# Editing a minibinder against UreE

The target was the urease accessory protein UreE from Alicyclobacillus.

Target sequence: MKVTAIVGRETDFPNHQCDELRLESDDLARRVFRKRTAAGRELKVSLPRNTILRPGDVLLEDGGVIVVVRVEPEWVLAIYPASFEQIAQVGHQLGNRHIPIQIYENEILVAYHPLLESLFQGMDIECARVLRTLEQPFLHIFAPHMH

Starting binder sequence: GLEEFLEEFRRKLEEFVEKMAKKQGLTEEEYERVRKAAERYYKAVAKKIREMGLDDLSLEFLAKQYLPKSDRAEEDGPEEFVEDLEDRIEAIEQ

In silico complex, binder last:
């Protein structure tokens, strides 16, 4: 089944049955791929350039069934700076390395790596390996959306 | 170091292409397109990385982000793989 556009949001189809396309967060930025849904539908996805998928996006509607994007949980390093100084230290360390992050009100997330955990622990910056369901990918500096 | 990283990056990318070719039974024409796209991708990545002065930790993150995951060799078709790499090359070269 060929998919060339996002056809809506899950909330647009309240009476449809849901089949799931289960993606890792890194896959949200892929516009050209093949994948089977939970119900076994094979999708050939070719979306416009610079399309980023979101959880809840609907890729297909057929006969009272929708195919909805879902994101698999993944391990991240959650970082909890306690001061302006620690925020700057985290930003400096990760920025110098071009490591993408996600910034939220009470935490900074980065893809998990034990050396990053050790780095911040050695700087007395609180961090923990945690399981998160991300709503957006970590976009590296070479990705189309990092300019 | 950097050159050891680049050699390992290239080797893993070539290994991915060979796995795709074997598992999907690529035609000679499909194989050549995939191989050439992978070679162009490696050259773009290598050129960019040599400019950046990255440490070992940065290189490990880059490898995680930019090497194709091994299970995708059976999942993505050759056309999808080539087009994805061309998008990545374009982004690297901007």
């Amino acid at each position: 089944m060929k998919v060339t556009a996002i056809v809506g949001r899950e909330t647009d189809f309240p009476n449809h049955q849901c089949d799931e396309l289960r993606l890792e967060s890194d896959d949200l930025a892929r516009r050209v791929f093949r994948k089977r849904t939970a119900a076994g539908r094979e999708l050939k996805v070719s979306l416009p350039r610079n399309t980023i998928l979101r959880p809840g996006d609907v890729l297909l509607e057929d006969g009272g069934v929708i195919v909805v994007v879902r994101v698999e949980p993944e391990w991240v390093l959650a970082i909890y700076p306690a001061s302006f100084e620690q925020i700057a230290q985290v930003g400096h360390q990760l920025g110098n390395r071009h490591i993408p992050i996600q910034i939220y009100e009470n935490e900074i997330l980065v893809a998990y790596h034990p050396l990053l955990e050790s780095l911040f622990q050695g700087m007395d910056i609180e961090c923990a390996r945690v399981l998160r369901t991300l709503e957006q990918p970590f976009l590296h500096i070479f990705a189309p959306h990092m300019h | 170091g950097l050159e050891e990283f680049l050699e390992e990056f290239r080797r893993k990318l070539e290994e991915f292409v060979e796995k795709m070719a074997k598992k999907q039974g690529l035609t000679e024409e499909e194989y050549e397109r995939v191989r050439k796209a992978a070679e162009r991708y490696y050259k773009a990545v290598a050129k960019k990385i040599r400019e950046m002065g990255l440490d070992d930790l940065s290189l490990e993150f880059l490898a995680k982000q930019y090497l194709p995951k091994s299970d995708r060799a059976e999942e993505d078709g050759p056309e999808e793989f080539v087009e994805d790499l061309e998008d990545r090359i374009e982004a690297i070269e901007q």

Every structure here was modeled, so each effect on binding is a prediction rather than a measurement.

## Helix 3 and the target's His140 loop

The first variant changed binder tyrosine 66 to phenylalanine and left predicted affinity about the same. The ring still lay against target His140 and Phe142, suggesting that the lost hydrogen bond to the Phe142 backbone mattered little. The starting design remained the parent sequence, the basis for further edits.

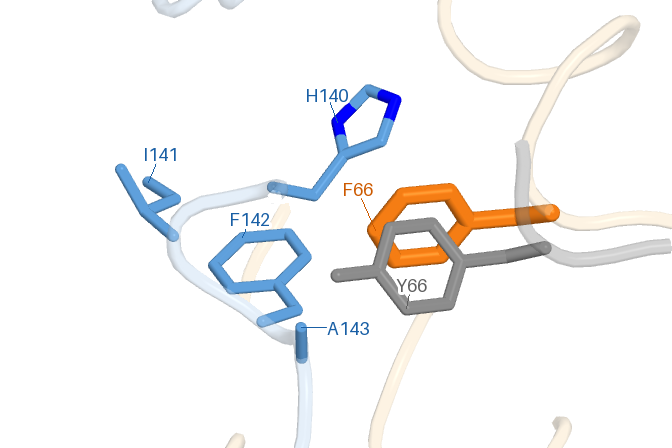
Tyrosine 66 to phenylalanine beside target His140 and Phe142, with the old side chain gray, the new one orange and target residues blue. Only one of the repeated predictions is pictured each time, with dashes for its possible hydrogen bonds; some don't hold up in repeat predictions, and the text doesn't count them.

Changing leucine 62 to isoleucine and glutamine 65 to phenylalanine was favored by the calculation, and both edits entered the parent sequence. Position 62 shifted from target Phe142 to His140. Where the glutamine had met only His140, the phenylalanine also reached target Pro100 and Phe138. Covering this nonpolar patch plausibly helped, although neither edit was tried alone.

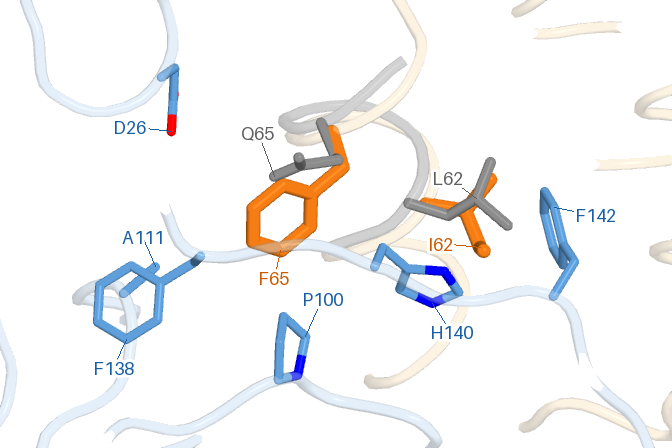
Leucine 62 to isoleucine and glutamine 65 to phenylalanine near target Pro100, Phe138, His140 and Phe142.

## The target's arginine cluster and Ile99 patch

Glycine 77 to asparagine with glutamate 83 to arginine was expected to reduce affinity, and the pair was dropped. The asparagine gained contact with target Val32, but position 83 traded a salt bridge to target Arg31 for a positive charge near Arg31 and Arg49. Repulsion was a likely cost.

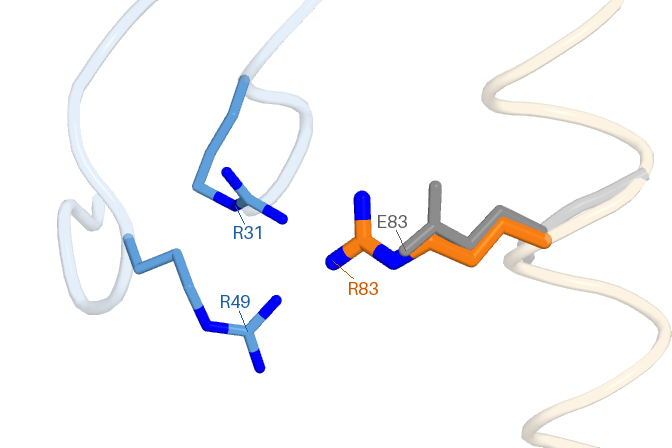
Glutamate 83 to arginine near target Arg31 and Arg49, with the old binder overlaid on the new pose.

The calculation strongly disfavored phenylalanine 61 to leucine combined with glycine 77 to glutamate. The leucine retained contact with target Ile99, His113 and Leu116 but no longer reached Ala111. Although the glutamate formed a salt bridge with target Arg34, the variant was set aside.

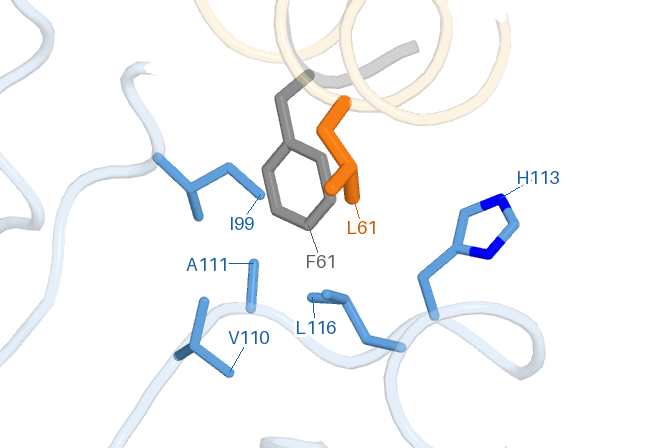
Phenylalanine 61 to leucine in the paired variant, among target Ile99, Ala111, His113 and Leu116.

On its own, phenylalanine 61 to leucine was also strongly disfavored, so this edit sufficed for a large predicted loss. Contact with target Ala111 disappeared again, as did the packing of binder Glu60 against target His113. Leucine was probably too small for the space the ring had filled.

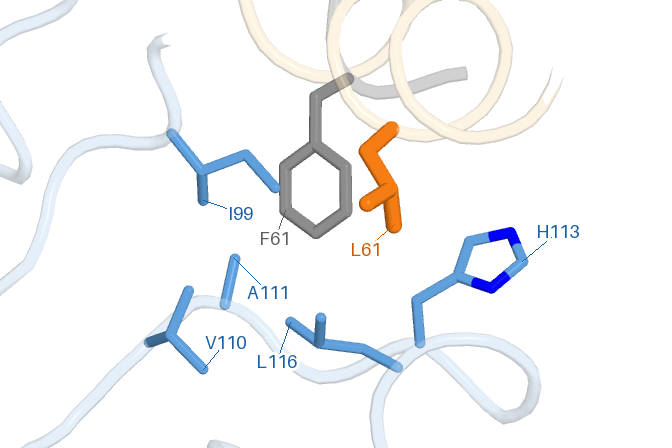
Phenylalanine 61 to leucine alone, among target Ile99, Ala111, His113 and Leu116.

## Helices 3 and 4 and the adjoining loop

Tyrosine 66 to glutamine together with arginine 72 to tyrosine was about neutral in the calculation and was not adopted. The glutamine preserved a hydrogen bond to target His140 and contact with Phe142. On helix 4, the new tyrosine replaced a salt bridge to target Asp27 with a hydrogen bond and removed a positive charge beside target Arg30. The two effects may have been small or may have canceled.

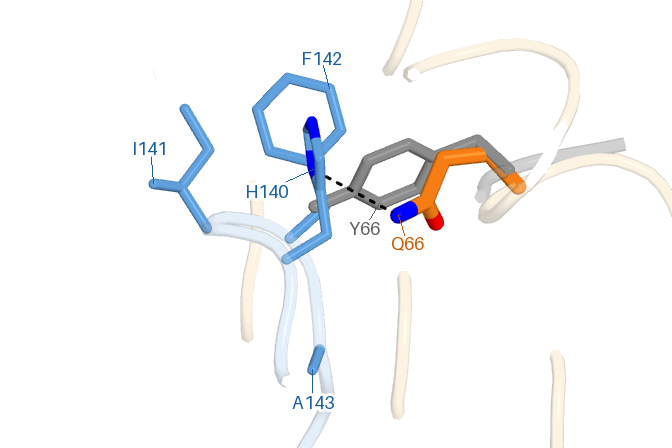
Tyrosine 66 to glutamine beside target His140 and Phe142.

The next variant, valine 45 to leucine with phenylalanine 61 to tyrosine, was expected to enhance affinity and became the parent sequence. The tyrosine kept the ring's contacts and added hydrogen bonds to the backbone of target Ala111 and His113. The leucine, on helix 2, only grazed target Phe142, whereas the valine had made no steady contact. A hydroxyl that satisfied backbone groups beside a nonpolar patch seemed the likelier contributor, but the edits were not separated.

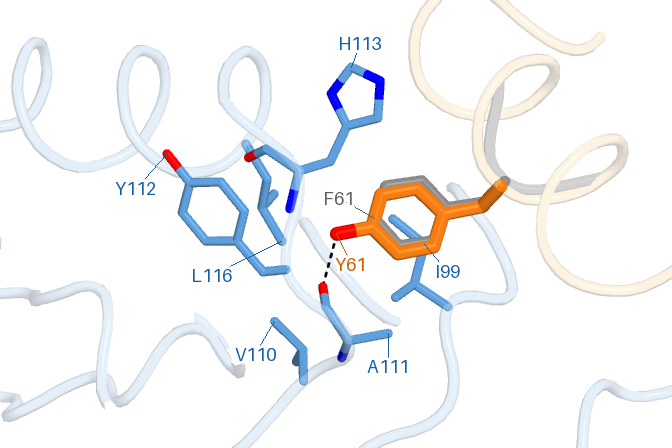
Phenylalanine 61 to tyrosine among target Ile99, Ala111, His113 and Leu116.

Pairing arginine 72 to tyrosine with aspartate 76 to glycine was disfavored by the calculation. The tyrosine again hydrogen-bonded to target Asp27. The aspartate had tied a binder loop to the target through a salt bridge with Arg30, contact with Phe33 and a hydrogen bond to the Arg34 backbone. Glycine scarcely reached that surface and may also have loosened the loop.

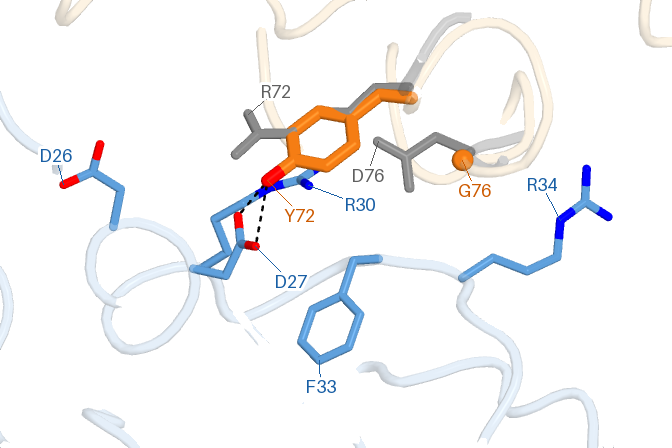
Arginine 72 to tyrosine and aspartate 76 to glycine near target Asp27, Arg30, Phe33 and Arg34.

## The nonpolar flanks and the binder's acidic face

A large reduction in affinity was expected from methionine 52 to asparagine plus aspartate 87 to lysine. The methionine had rested against target His98 and Phe142, while the shorter, polar asparagine only brushed His98. The lysine gave up a salt bridge with target Arg31 and sat near the like charge of Arg49. Either edit could have been responsible.

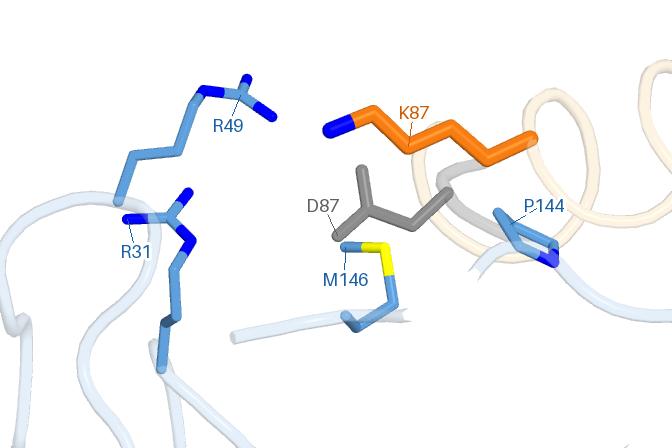
Aspartate 87 to lysine near target Arg31, Arg49 and Pro144.

Leucine 57 to glutamate with aspartate 76 to proline was strongly disfavored. The leucine had touched target Arg97, Leu115 and Leu116, but the glutamate kept only Leu115, a poor partner for a charge. Proline lost the aspartate's bonds to target Arg30 and Arg34, so two separate regions probably suffered.

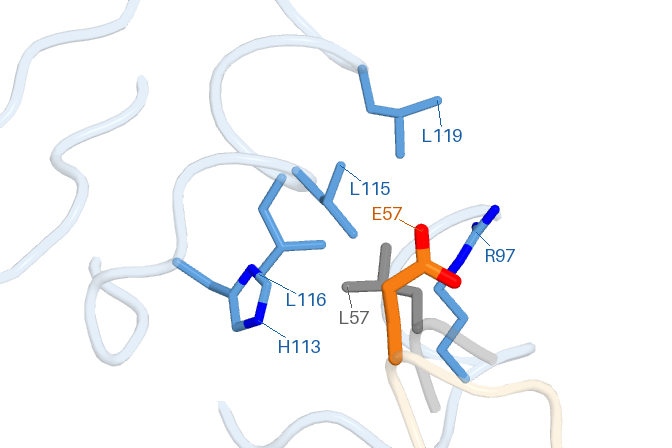
Leucine 57 to glutamate beside target Arg97, Leu115 and Leu116.

Changing leucine 57 to tyrosine and glutamate 80 to valine was expected to reduce affinity sharply. The tyrosine touched more of the target, adding Ile99 and His113, while the valine lost target Arg34. Binder Glu60 no longer packed against target His113, and binder Tyr61 lost its hydrogen bond there. The larger ring may have crowded its neighbors, though the contacts did not clearly explain so large a loss.

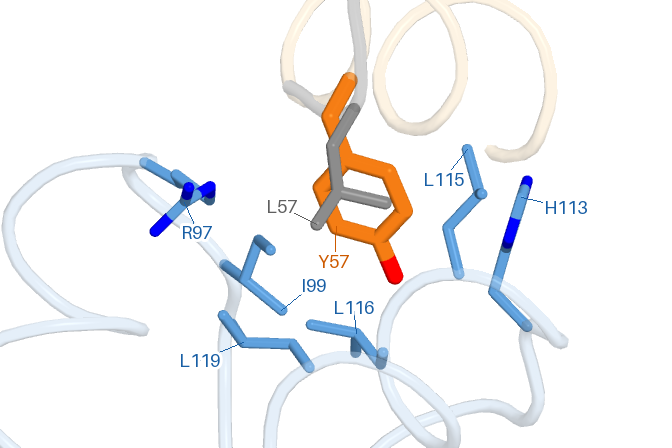
Leucine 57 to tyrosine among target Arg97, Ile99, His113, Leu115 and Leu116.

The calculation disfavored aspartate 76 to tyrosine combined with alanine 91 to tryptophan. The tryptophan extended the alanine's contact with target Pro144 to Phe142 and Ala143. The tyrosine hydrogen-bonded to target Arg30 but lacked the aspartate's salt bridge and its bond to the Arg34 backbone, losses that may have outweighed any benefit from added packing.

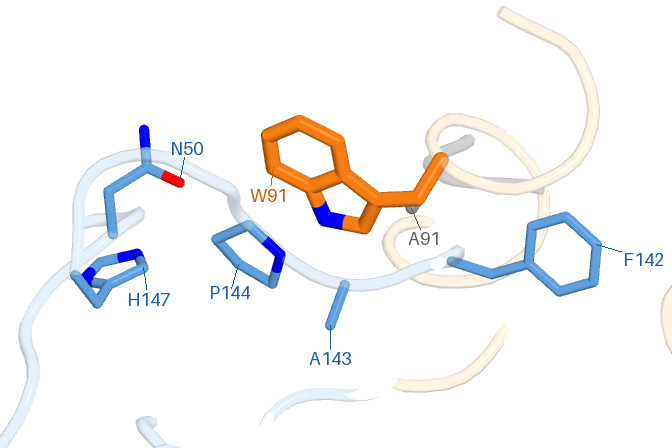
Alanine 91 to tryptophan beside target Phe142, Ala143 and Pro144.

Methionine 52 to phenylalanine with serine 58 to valine was heavily disfavored. The phenylalanine kept target Phe142 but lost His98, and the valine lay against target Arg97 as the serine had. Binder Tyr61, Phe65 and Tyr66 each lost an interaction too, suggesting that the bulkier pair disturbed the seating of helix 3. The parent sequence stayed as it was.

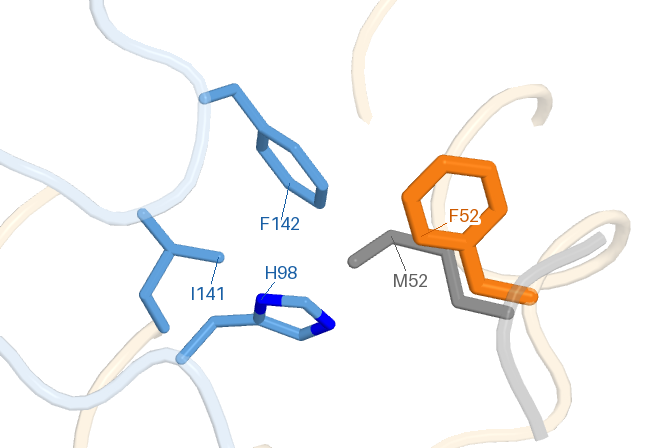
Methionine 52 to phenylalanine near target His98, Ile141 and Phe142.

## From helix 1 back to the interface core and helix 4

Glutamate 7 to lysine made no appreciable difference to predicted affinity and was not kept. Neither side chain at this helix 1 position made steady contact with the target, which probably explained why reversing the charge was tolerated.

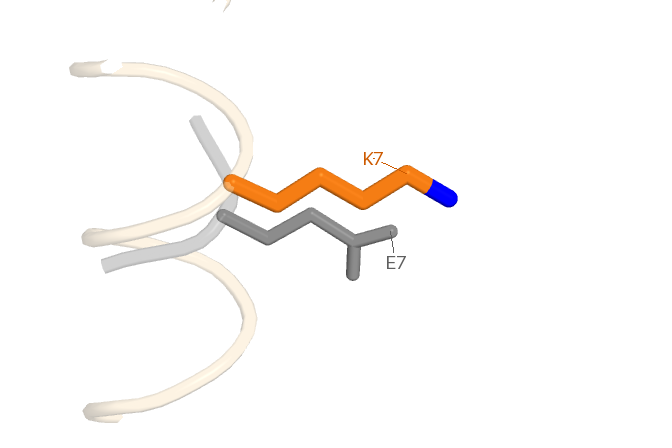
Glutamate 7 to lysine, with no target residue close enough to be drawn.

Returning tyrosine 61 to phenylalanine while changing aspartate 76 to valine was expected to reduce affinity. The ring kept its packing but lost the hydrogen bonds to target Ala111 and His113. The valine only skimmed target Val32 and Arg34 and could not form the salt bridge to Arg30. Both losses plausibly contributed.

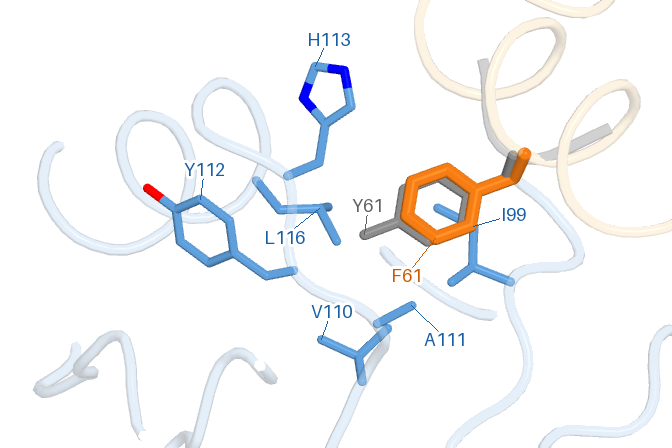
Tyrosine 61 to phenylalanine among target Ile99, Ala111, His113 and Leu116.

The single edit glutamate 75 to lysine was disfavored by the calculation. A salt bridge with target Lys35 became a pair of like charges, and neighboring binder Asp76 lost its hold on target Phe33 and the Arg34 backbone. Unlike the same reversal at position 7, this one faced a positive target residue and probably repelled it.

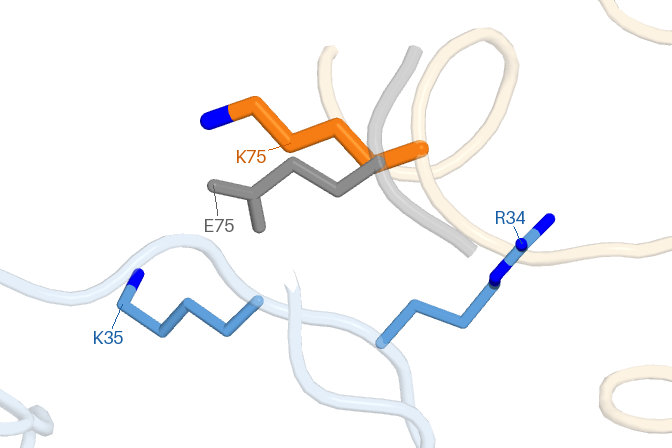
Glutamate 75 to lysine near target Arg34 and Lys35.

Arginine 72 to tyrosine, made alone, was expected to enhance affinity and was kept. The tyrosine lay against target Asp27 and Arg30, with a hydrogen bond to Asp27 in place of the salt bridge. New salt bridges linked binder Lys69 to target Asp27 and binder Asp84 to target Arg30. Removing a positive charge beside Arg30 probably helped. Because this edit had been disfavored alongside aspartate 76 to glycine in the same parent sequence, the glycine was the likely cause of that earlier loss.

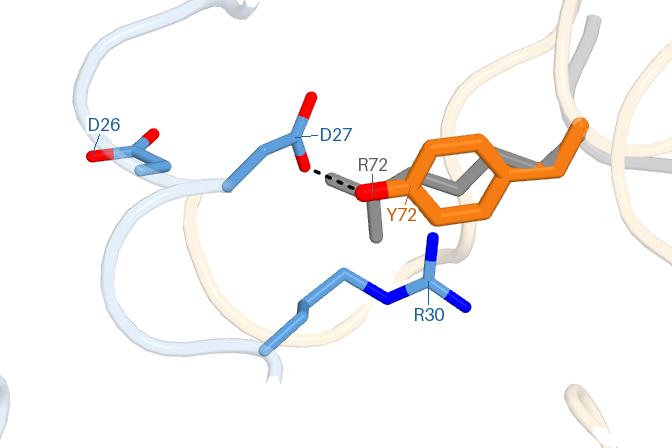
Arginine 72 to tyrosine near target Asp26, Asp27 and Arg30.

## The whole interface

That last variant was the best overall, and the calculation strongly favored it over the start. It carried valine 45 to leucine, phenylalanine 61 to tyrosine, leucine 62 to isoleucine, glutamine 65 to phenylalanine and arginine 72 to tyrosine.

Final binder sequence: GLEEFLEEFRRKLEEFVEKMAKKQGLTEEEYERVRKAAERYYKALAKKIREMGLDDLSLEYIAKFYLPKSDYAEEDGPEEFVEDLEDRIEAIEQ

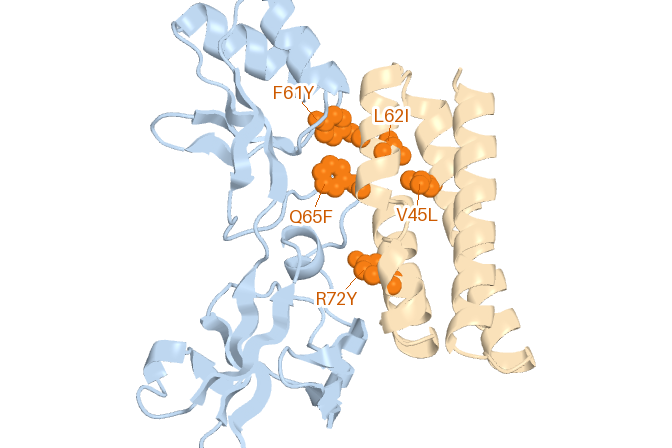
The final complex, with the target pale blue, the binder pale orange and side chains that differ from the start as orange spheres.

The predictions favored aromatic side chains along binder helix 3. Position 61 needed a ring against target Ile99, Ala111, His113 and Leu116, apparently best as a tyrosine able to bond to the backbone. Phenylalanine at 65, introduced with isoleucine at 62, covered target Pro100 and Phe138, while position 66 was more tolerant. Binder Met52 and Leu57 seemed best left as medium-sized nonpolar residues, since polar and aromatic replacements were strongly disfavored, though always in paired edits.

Opposite target Arg30, Arg31, Lys35 and Arg49, the predictions favored keeping binder Glu75, Asp76, Glu83 and Asp87 acidic, with a neutral, hydrogen-bonding tyrosine at 72. The edits to avoid, by these calculations, were those that placed positive charge against this basic surface, replaced Asp76 or removed the ring at 61.